Biochemist: The target is the NHR domain of the mouse E3 ubiquitin-protein ligase NEURL1: GDLRFHALRAGAHVRILDEQTVARLEHGRDERALVFTSRPVRVAETIFIKVTRSGGGRAGALSFGVTTCDPGTLRPADLPFSPEALVDRKEFWAVCRVPGPLHSGDILGLVVNADGELHLSHNGAAAGMQLCVDASQPLWMLFSLHGAITQVRILG

The starting design is a 69-residue minibinder: MLNPSKIRKIVNEYEGNPKSLKKKLEEAIKKMSEEEVREVIEKYRKINQYSVNRKENELIAKLLEELEA

Here is the predicted structure of the unmutated complex.
Amino acid sequence: GDLRFHALRAGAHVRILDEQTVARLEHGRDERALVFTSRPVRVAETIFIKVTRSGGGRAGALSFGVTTCDPGTLRPADLPFSPEALVDRKEFWAVCRVPGPLHSGDILGLVVNADGELHLSHNGAAAGMQLCVDASQPLWMLFSLHGAITQVRILG
Amino acid sequence: MLNPSKIRKIVNEYEGNPKSLKKKLEEAIKKMSEEEVREVIEKYRKINQYSVNRKENELIAKLLEELEA
């Protein structure tokens, strides 16, 4: 697929690498780690994200979600310190954490269906609906890396 | 016809208190069967417990339940 991470709008502590397919969290950081897809996702388009670095036995998490905010319209200073601050924004932002533990090599599947449900799979196993969203508007997916989860890749 | 996406759109565009939101939701669900409303309520009740939107989605579900009753 043609989906990549947005090269010009990413949290201050994350680097976009490898032709925009990789997002890497700066060592020791747990904030300002928000990244976005390079374009709106399509309804029924499954997005696959692989966890490619998980640090030595520490706890970590990956947050994911959607927004109606075109990331290209944001200044770097407009990006929140953490995902929890996103609910105060004028645009729609919906974010949650992947349930359960994540390990290097794990693959997540994410899809927004026509009914406005964002569904998650984890290593091929359905984890069900995670968020209710407005599928009638352009939605960018977003991710935030926390703790030991330090690198993810959009698979093509 | 009316699904979680349409309910979410109404809530996203709404800028008021819960009583006024309940009235707007009431107008929207008039076009829905009881079964359709129940299905939407169930979906809003099943959101990820770590969602930053969880409290808002619980309010939406509660308001729809009140309107169904």

How does it sit?

Structural biologist: All the structures and effects here come from computation, not experiment. The binder's first helix lies against target Phe92, Asp115 and the stretch from Cys132 to Ala135. Its third helix meets target Glu117, Met129 and Cys132. The following loop and the start of the fourth helix hydrogen-bond along the target strand from Trp93 to Arg97.

Biochemist: Call the best design so far the parent. In the binder's loop, Tyr50 rests against target Arg97. Is p.Tyr50Asp predicted to give the better binder?

Structural biologist: Yes, predicted better, and it becomes the parent. Asp50 keeps that contact and adds a salt bridge and a backbone hydrogen bond to Arg97. Nearby, binder Ile47 gains target Met129 and Gln130. Complementary charge probably helps seat the loop.

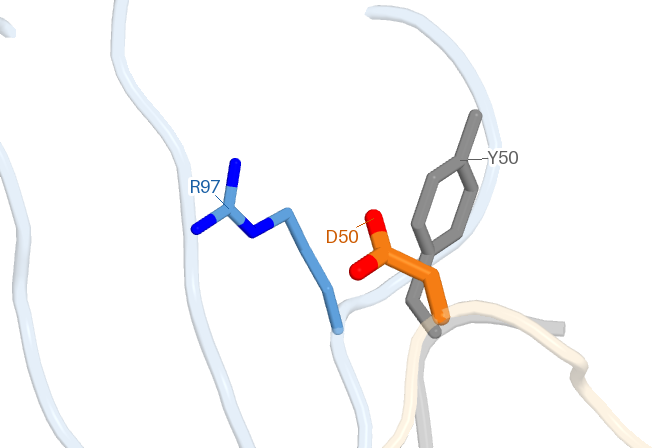
The p.Tyr50Asp edit beside target Arg97, with the old side chain gray, the new one orange and target residues blue. Dashes in these pictures mark polar contacts in a single prediction; some don't hold up in repeat predictions, and the text doesn't count them.

Biochemist: Pro4, in the first helix, touches target Asp115, Glu117, Met129 and Cys132. Would p.Pro4Val be expected to mature affinity?

Structural biologist: No, predicted affinity erodes sharply, and the binder has no reliable placement. Proline's ring may help shape the start of the helix in a way valine cannot.

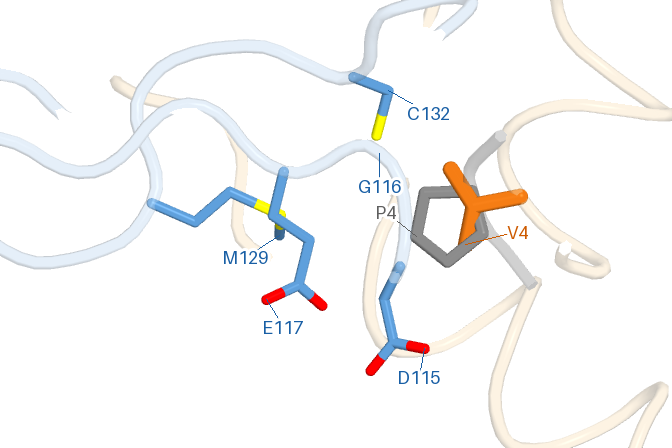
The p.Pro4Val edit with target Asp115, Glu117, Met129 and Cys132.

Biochemist: Tyr44, in the third helix, lies against target Cys132. Is p.Tyr44Phe predicted to bind worse than the parent?

Structural biologist: No, it is predicted better and is carried forward. Phe44 still meets Cys132, whose backbone gains a hydrogen bond from binder Arg8, although binder Asn48 loses its backbone bond to target Gln130. Only a hydroxyl is removed, so this spot seems to prefer a nonpolar ring.

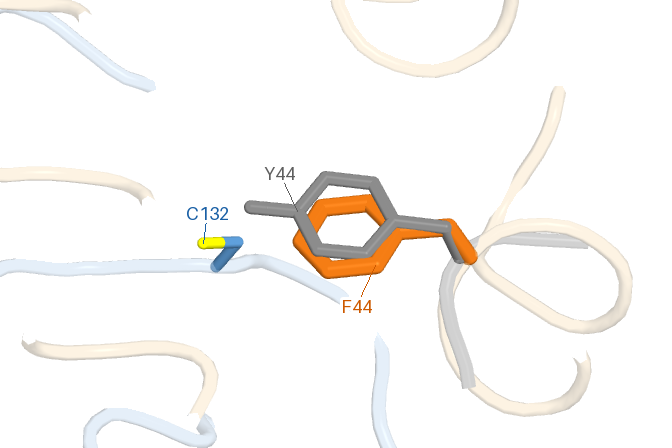
The p.Tyr44Phe edit beside target Cys132.

Biochemist: Binder Arg8 also touches target Phe92, Val133 and Asp134, while loop residue Val52 pairs backbones with target Val95. Judge p.Arg8Met with p.Val52Leu: does modelled binding drop?

Structural biologist: No, it climbs, making this the parent. Met8 trades the hydrogen bond for packing against Cys132 and retains the other neighbours. Leu52 keeps the backbone pairing and reaches target Pro83 and Glu84, and binder Asn48 recovers its lost bond. Better hydrophobic coverage is plausible, though this design cannot apportion the credit.

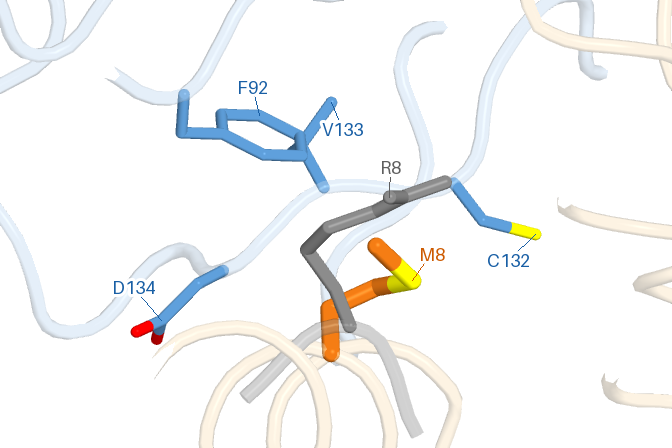
The p.Arg8Met edit with target Phe92, Cys132, Val133 and Asp134.

Biochemist: Does p.Phe44Tyr, restoring the hydroxyl on the ring beside target Cys132, leave predicted affinity intact?

Structural biologist: No, it drops steeply. Tyr44 still touches Cys132, but binder Ser5 loses its hydrogen bond to target Asp134, and binder Ile47 leaves target Leu131. A hydroxyl may be costly to shield from water here.

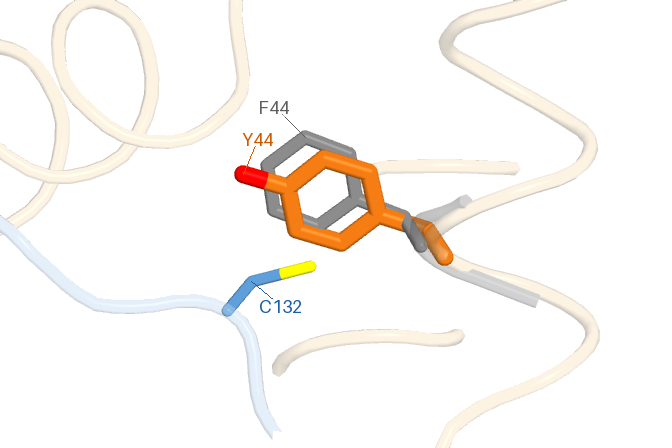
The p.Phe44Tyr edit beside target Cys132.

Biochemist: Lys9, in the first helix, leans on target Asp134, and Phe44 on target Cys132. What's the verdict on p.Lys9Arg with p.Phe44Trp?

Structural biologist: Unfavourable, with much weaker predicted binding. Arg9 adds a hydrogen bond to target Ser136 and Trp44 keeps Cys132, but binder Lys43 and Ile47 lose packing against target Glu117 and Leu131, respectively. The larger ring may displace its neighbours, though either edit could be responsible.

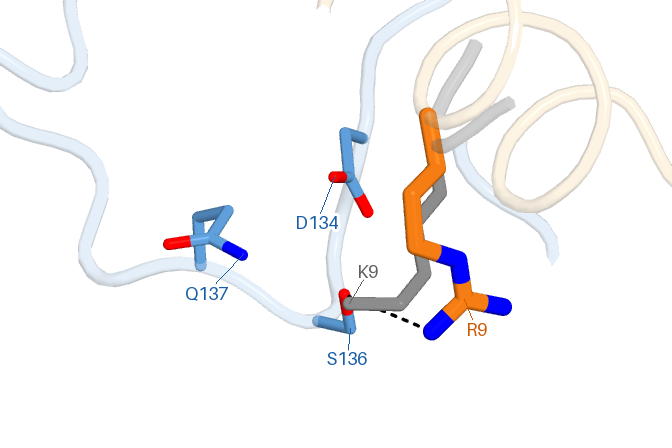
The p.Lys9Arg edit with target Asp134, Ser136 and Gln137.

Biochemist: In this parent, Pro4 touches just target Cys132. Is the p.Pro4Glu design predicted to be the better binder?

Structural biologist: No, predicted far worse. Glu4 sits near target Asp115 and Glu117, where like charges probably repel. The binder's first two residues pick up backbone bonds to Asp115, but its Asn3 loses hold of that residue, and its Ser5 no longer bonds to target Asp134.

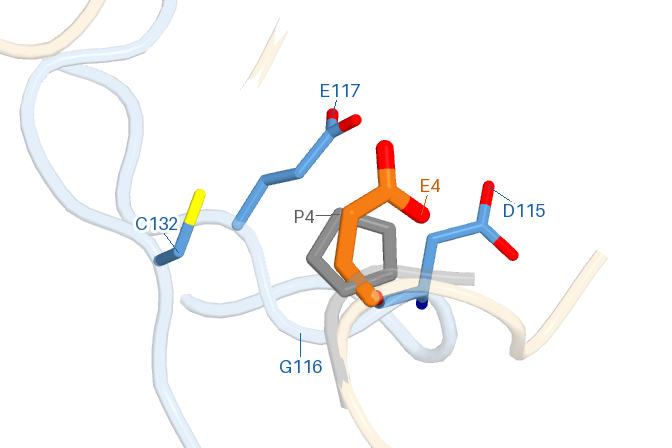
The p.Pro4Glu edit with target Asp115, Glu117 and Cys132.

Biochemist: Would p.Phe44Val, replacing the ring against target Cys132 with a small branched group, count as affinity-maturing in the predictions?

Structural biologist: No, it erodes computed affinity. Val44 still reaches Cys132, but binder Lys43 loses packing against target Glu117 and Met129. Being nonpolar seems insufficient, so phenylalanine's size and shape probably matter too.

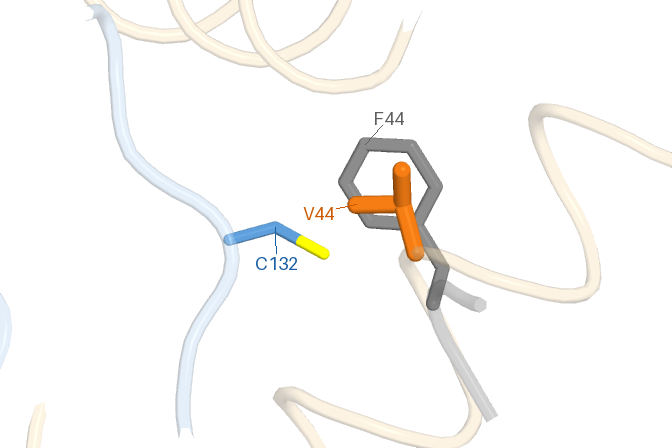
The p.Phe44Val edit beside target Cys132.

Biochemist: Binder Lys9 contacts target Asp134, and binder Asp50 now simply rests against target Arg97. Is p.Lys9Glu with p.Asp50Glu expected to bind worse than the parent?

Structural biologist: Yes, far worse, with no dependable docked arrangement predicted. Glu9 would put an acid beside Asp134, while Glu50 keeps its charge but reaches further. Repulsion is a reasonable guess, but the edits aren't separated.

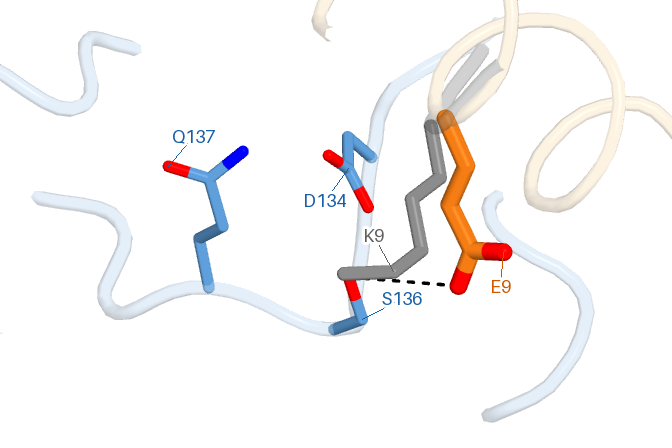
The p.Lys9Glu edit with target Asp134, Ser136 and Gln137.

Biochemist: Ser5, in the first helix, hydrogen-bonds to target Asp134 and the backbones of Asp115 and Ala135. Judge p.Ser5Arg: does predicted binding drop?

Structural biologist: Yes, it drops a long way, and the binder's position becomes uncertain. Arginine might seem suited to these acidic neighbours, but it is probably too long to reproduce serine's close hydrogen bonds.

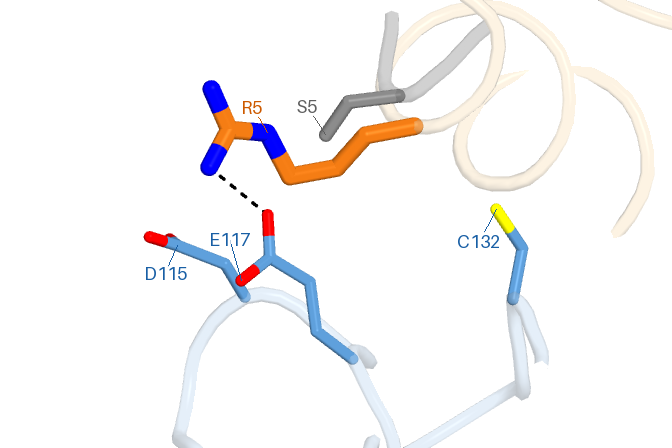
The p.Ser5Arg edit with target Asp115, Glu117 and Cys132, the parent overlaid on the new pose.

Biochemist: Ser51, in the binder's loop, hydrogen-bonds to the backbone of target Val95. Does p.Ser51Ile leave computed affinity intact?

Structural biologist: No, it falls heavily. Ile51 only grazes target Val95, Cys96 and Leu131. Binder Asp50 and Leu52 gain interactions with target Arg97, but binder Ser5 and Lys43 lose some of theirs. Isoleucine apparently offers too little packing to replace the hydroxyl.

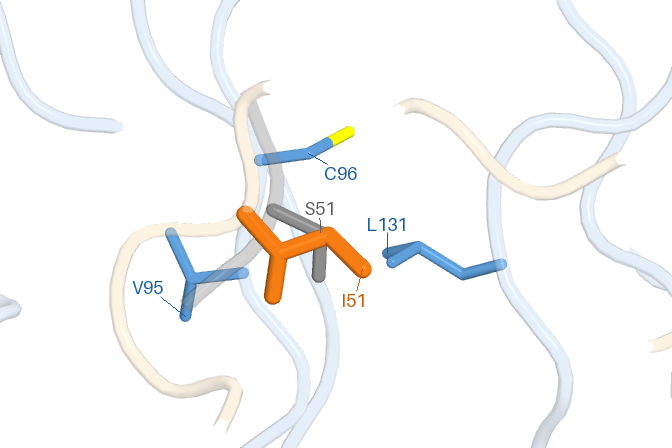
The p.Ser51Ile edit with target Val95, Cys96 and Leu131.

Biochemist: Asn3, just before the first helix, hydrogen-bonds to target Asp115. What's the verdict on p.Asn3Lys together with p.Ser51Lys, at the serine bonded to target Val95?

Structural biologist: Unfavourable: predicted binding is much weaker, and no trustworthy complex emerges. Both edits replace short hydrogen-bonding groups with long, flexible cations. Lys51 might also be repelled by target Arg97, but neither edit can be singled out.

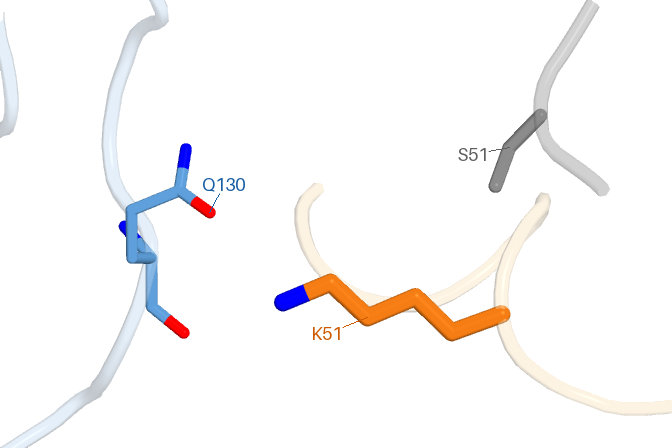
The p.Ser51Lys edit with target Gln130, the parent overlaid on the new pose.

Biochemist: Binder loop residue Asn48 touches target Cys96 and bonds to Gln130 and the Arg97 backbone. Binder Ser5 links target Asp115, Asp134 and Ala135. Is p.Ser5Glu with p.Asn48Asp predicted to bind better?

Structural biologist: No, predicted far worse, and too uncertain in placement to assign contacts. Aspartate lacks the amide with which asparagine donates hydrogen bonds, and Glu5 would face two acids. Either could explain it.

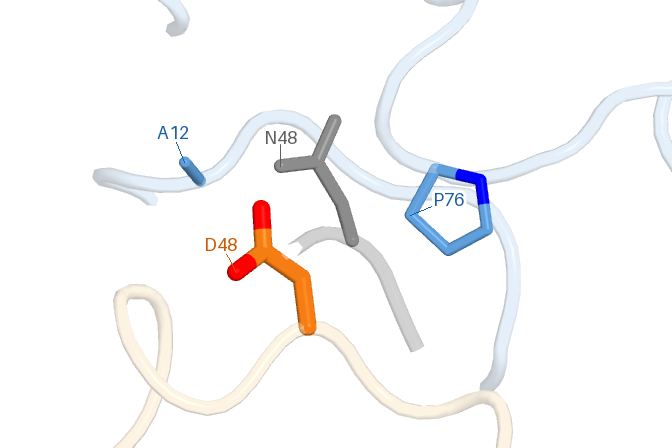
The p.Asn48Asp edit with target Ala12 and Pro76, the parent overlaid on the new pose.

Biochemist: Leu21, in the second helix, has no consistent target contact. Asn53, in the fourth, touches target Ala94 and bonds to the Trp93 and Val95 backbones. Would p.Leu21Phe with p.Asn53Met be expected to mature affinity?

Structural biologist: No, modelled affinity erodes severely. Met53 lies against target Phe92 and Ala94 without those bonds, and binder Ser51 loses its bond to Val95. Phe21 still makes no lasting contact. Losing the polar grip on the strand is the likelier cause, though Phe21 could disturb the binder's fold.

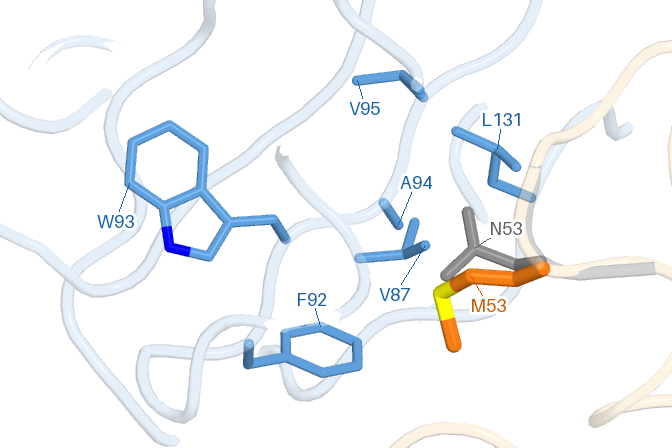
The p.Asn53Met edit with target Phe92, Trp93, Ala94 and Val95.

Biochemist: Asn57, also in the fourth helix, just brushes target Cys132. Is p.Asn57Phe predicted to bind worse than the parent?

Structural biologist: No, it is predicted about equivalent, so the parent stays. Phe57 settles against target Leu131 and Cys132. The contacts don't explain why that extra packing brings no gain.

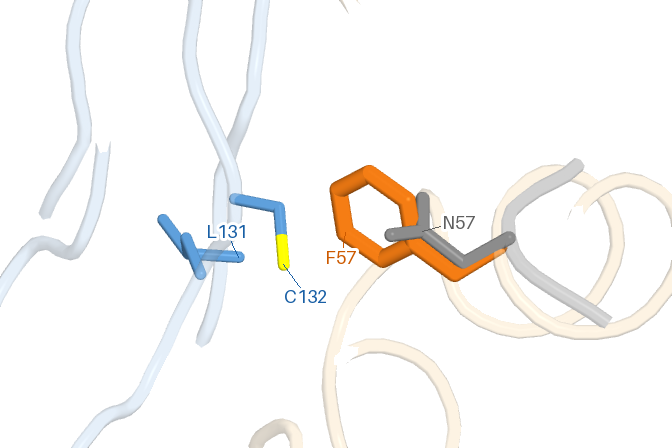
The p.Asn57Phe edit with target Leu131 and Cys132.

Biochemist: Binder Met8 nestles among target Phe92, Cys132, Val133 and Asp134. Judge the reversion p.Met8Arg: does computed binding drop?

Structural biologist: Yes, it drops sharply, although Arg8 touches the same residues. Since binder Leu52 remains, this isolates the value of Met8 in the parent. Burying a charge against a largely nonpolar patch probably costs more than nearby Asp134 repays.

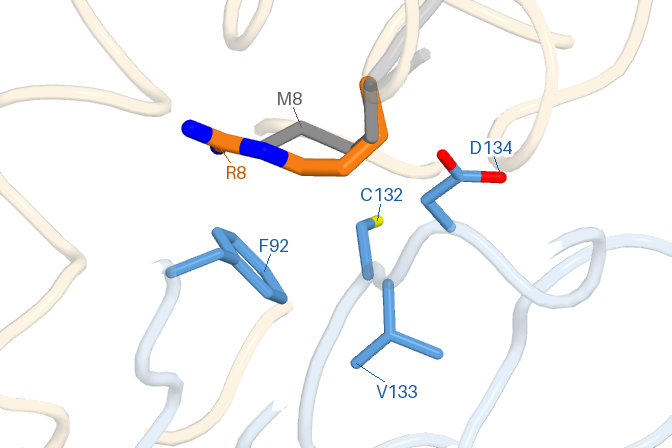
The p.Met8Arg edit with target Phe92, Cys132, Val133 and Asp134.

Biochemist: Binder Ser5 and Lys9 both contact target Asp134. Does p.Ser5Glu with p.Lys9Glu leave predicted affinity intact?

Structural biologist: No, it plunges, and the binder finds no well-defined seat. Two added acids facing the region of target Asp115 and Asp134 suggest repulsion, compounded by losing serine's hydroxyl. Their individual effects remain unknown.

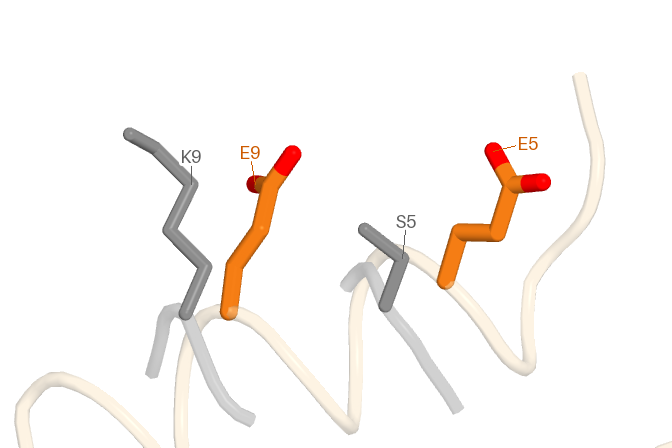
The p.Ser5Glu and p.Lys9Glu edits, the parent overlaid on the new pose, with no target residue near enough to draw.

Biochemist: What's the verdict on p.Ser5Trp, an uncharged replacement for the serine bonded to target Asp115, Asp134 and Ala135?

Structural biologist: Unfavourable, with far weaker predicted binding and no convincing placement. Tryptophan and arginine both fare badly as single edits here, which suggests the site needs a small hydrogen-bonding side chain.

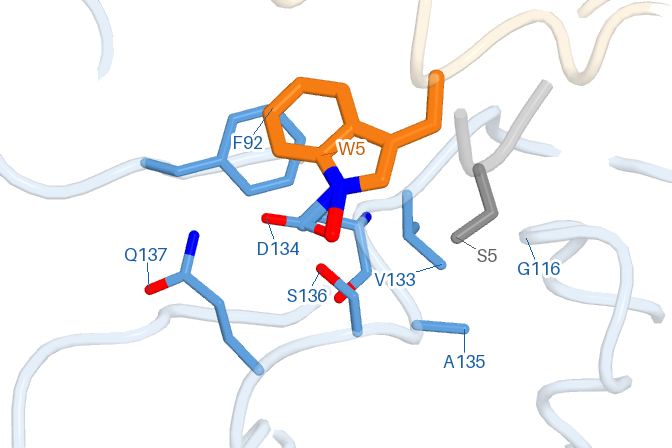
The p.Ser5Trp edit with target Phe92, Val133, Asp134 and Ala135.

Biochemist: Which design comes out best overall?

Structural biologist: The one carrying p.Arg8Met, p.Tyr44Phe, p.Tyr50Asp and p.Val52Leu. It is predicted to bind far better than the start, with a confidently modelled interface.

Its sequence is: MLNPSKIMKIVNEYEGNPKSLKKKLEEAIKKMSEEEVREVIEKFRKINQDSLNRKENELIAKLLEELEA

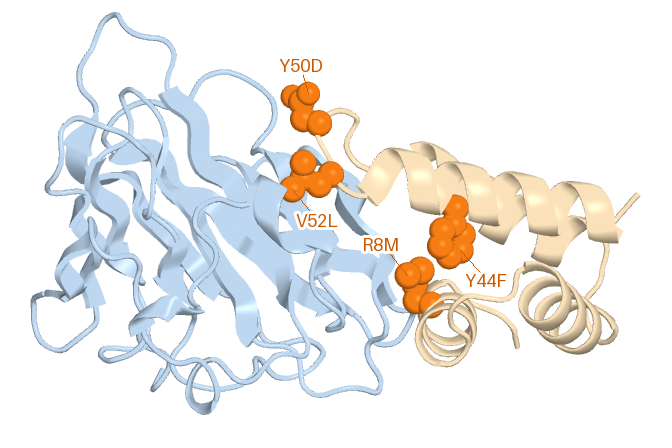
The final complex, with the target pale blue, the binder pale orange and side chains that differ from the start as orange spheres.

Biochemist: So what does this target want from a binder?

Structural biologist: The predictions favour nonpolar packing around target Phe92, Cys132 and Val133, supplied by binder Met8 and Phe44, with Pro4 alongside. They also favour short polar side chains: binder Ser5 by target Asp134, and binder Asn48, Ser51 and Asn53 along the backbone of target Trp93 to Arg97, although those asparagines change only in paired edits. Binder Asp50 suits target Arg97, even though their salt bridge is absent from the best design. Binder Leu52 reaches the target's helix, but its own contribution is unresolved.

The predictions argue against acids on the first helix facing target Asp115, Glu117 and Asp134, bulk at binder positions 5 and 51, arginine at 8, and a hydroxyl or a small side chain at 44. They favour improving the hydrophobic fit while keeping the close hydrogen bonds in place.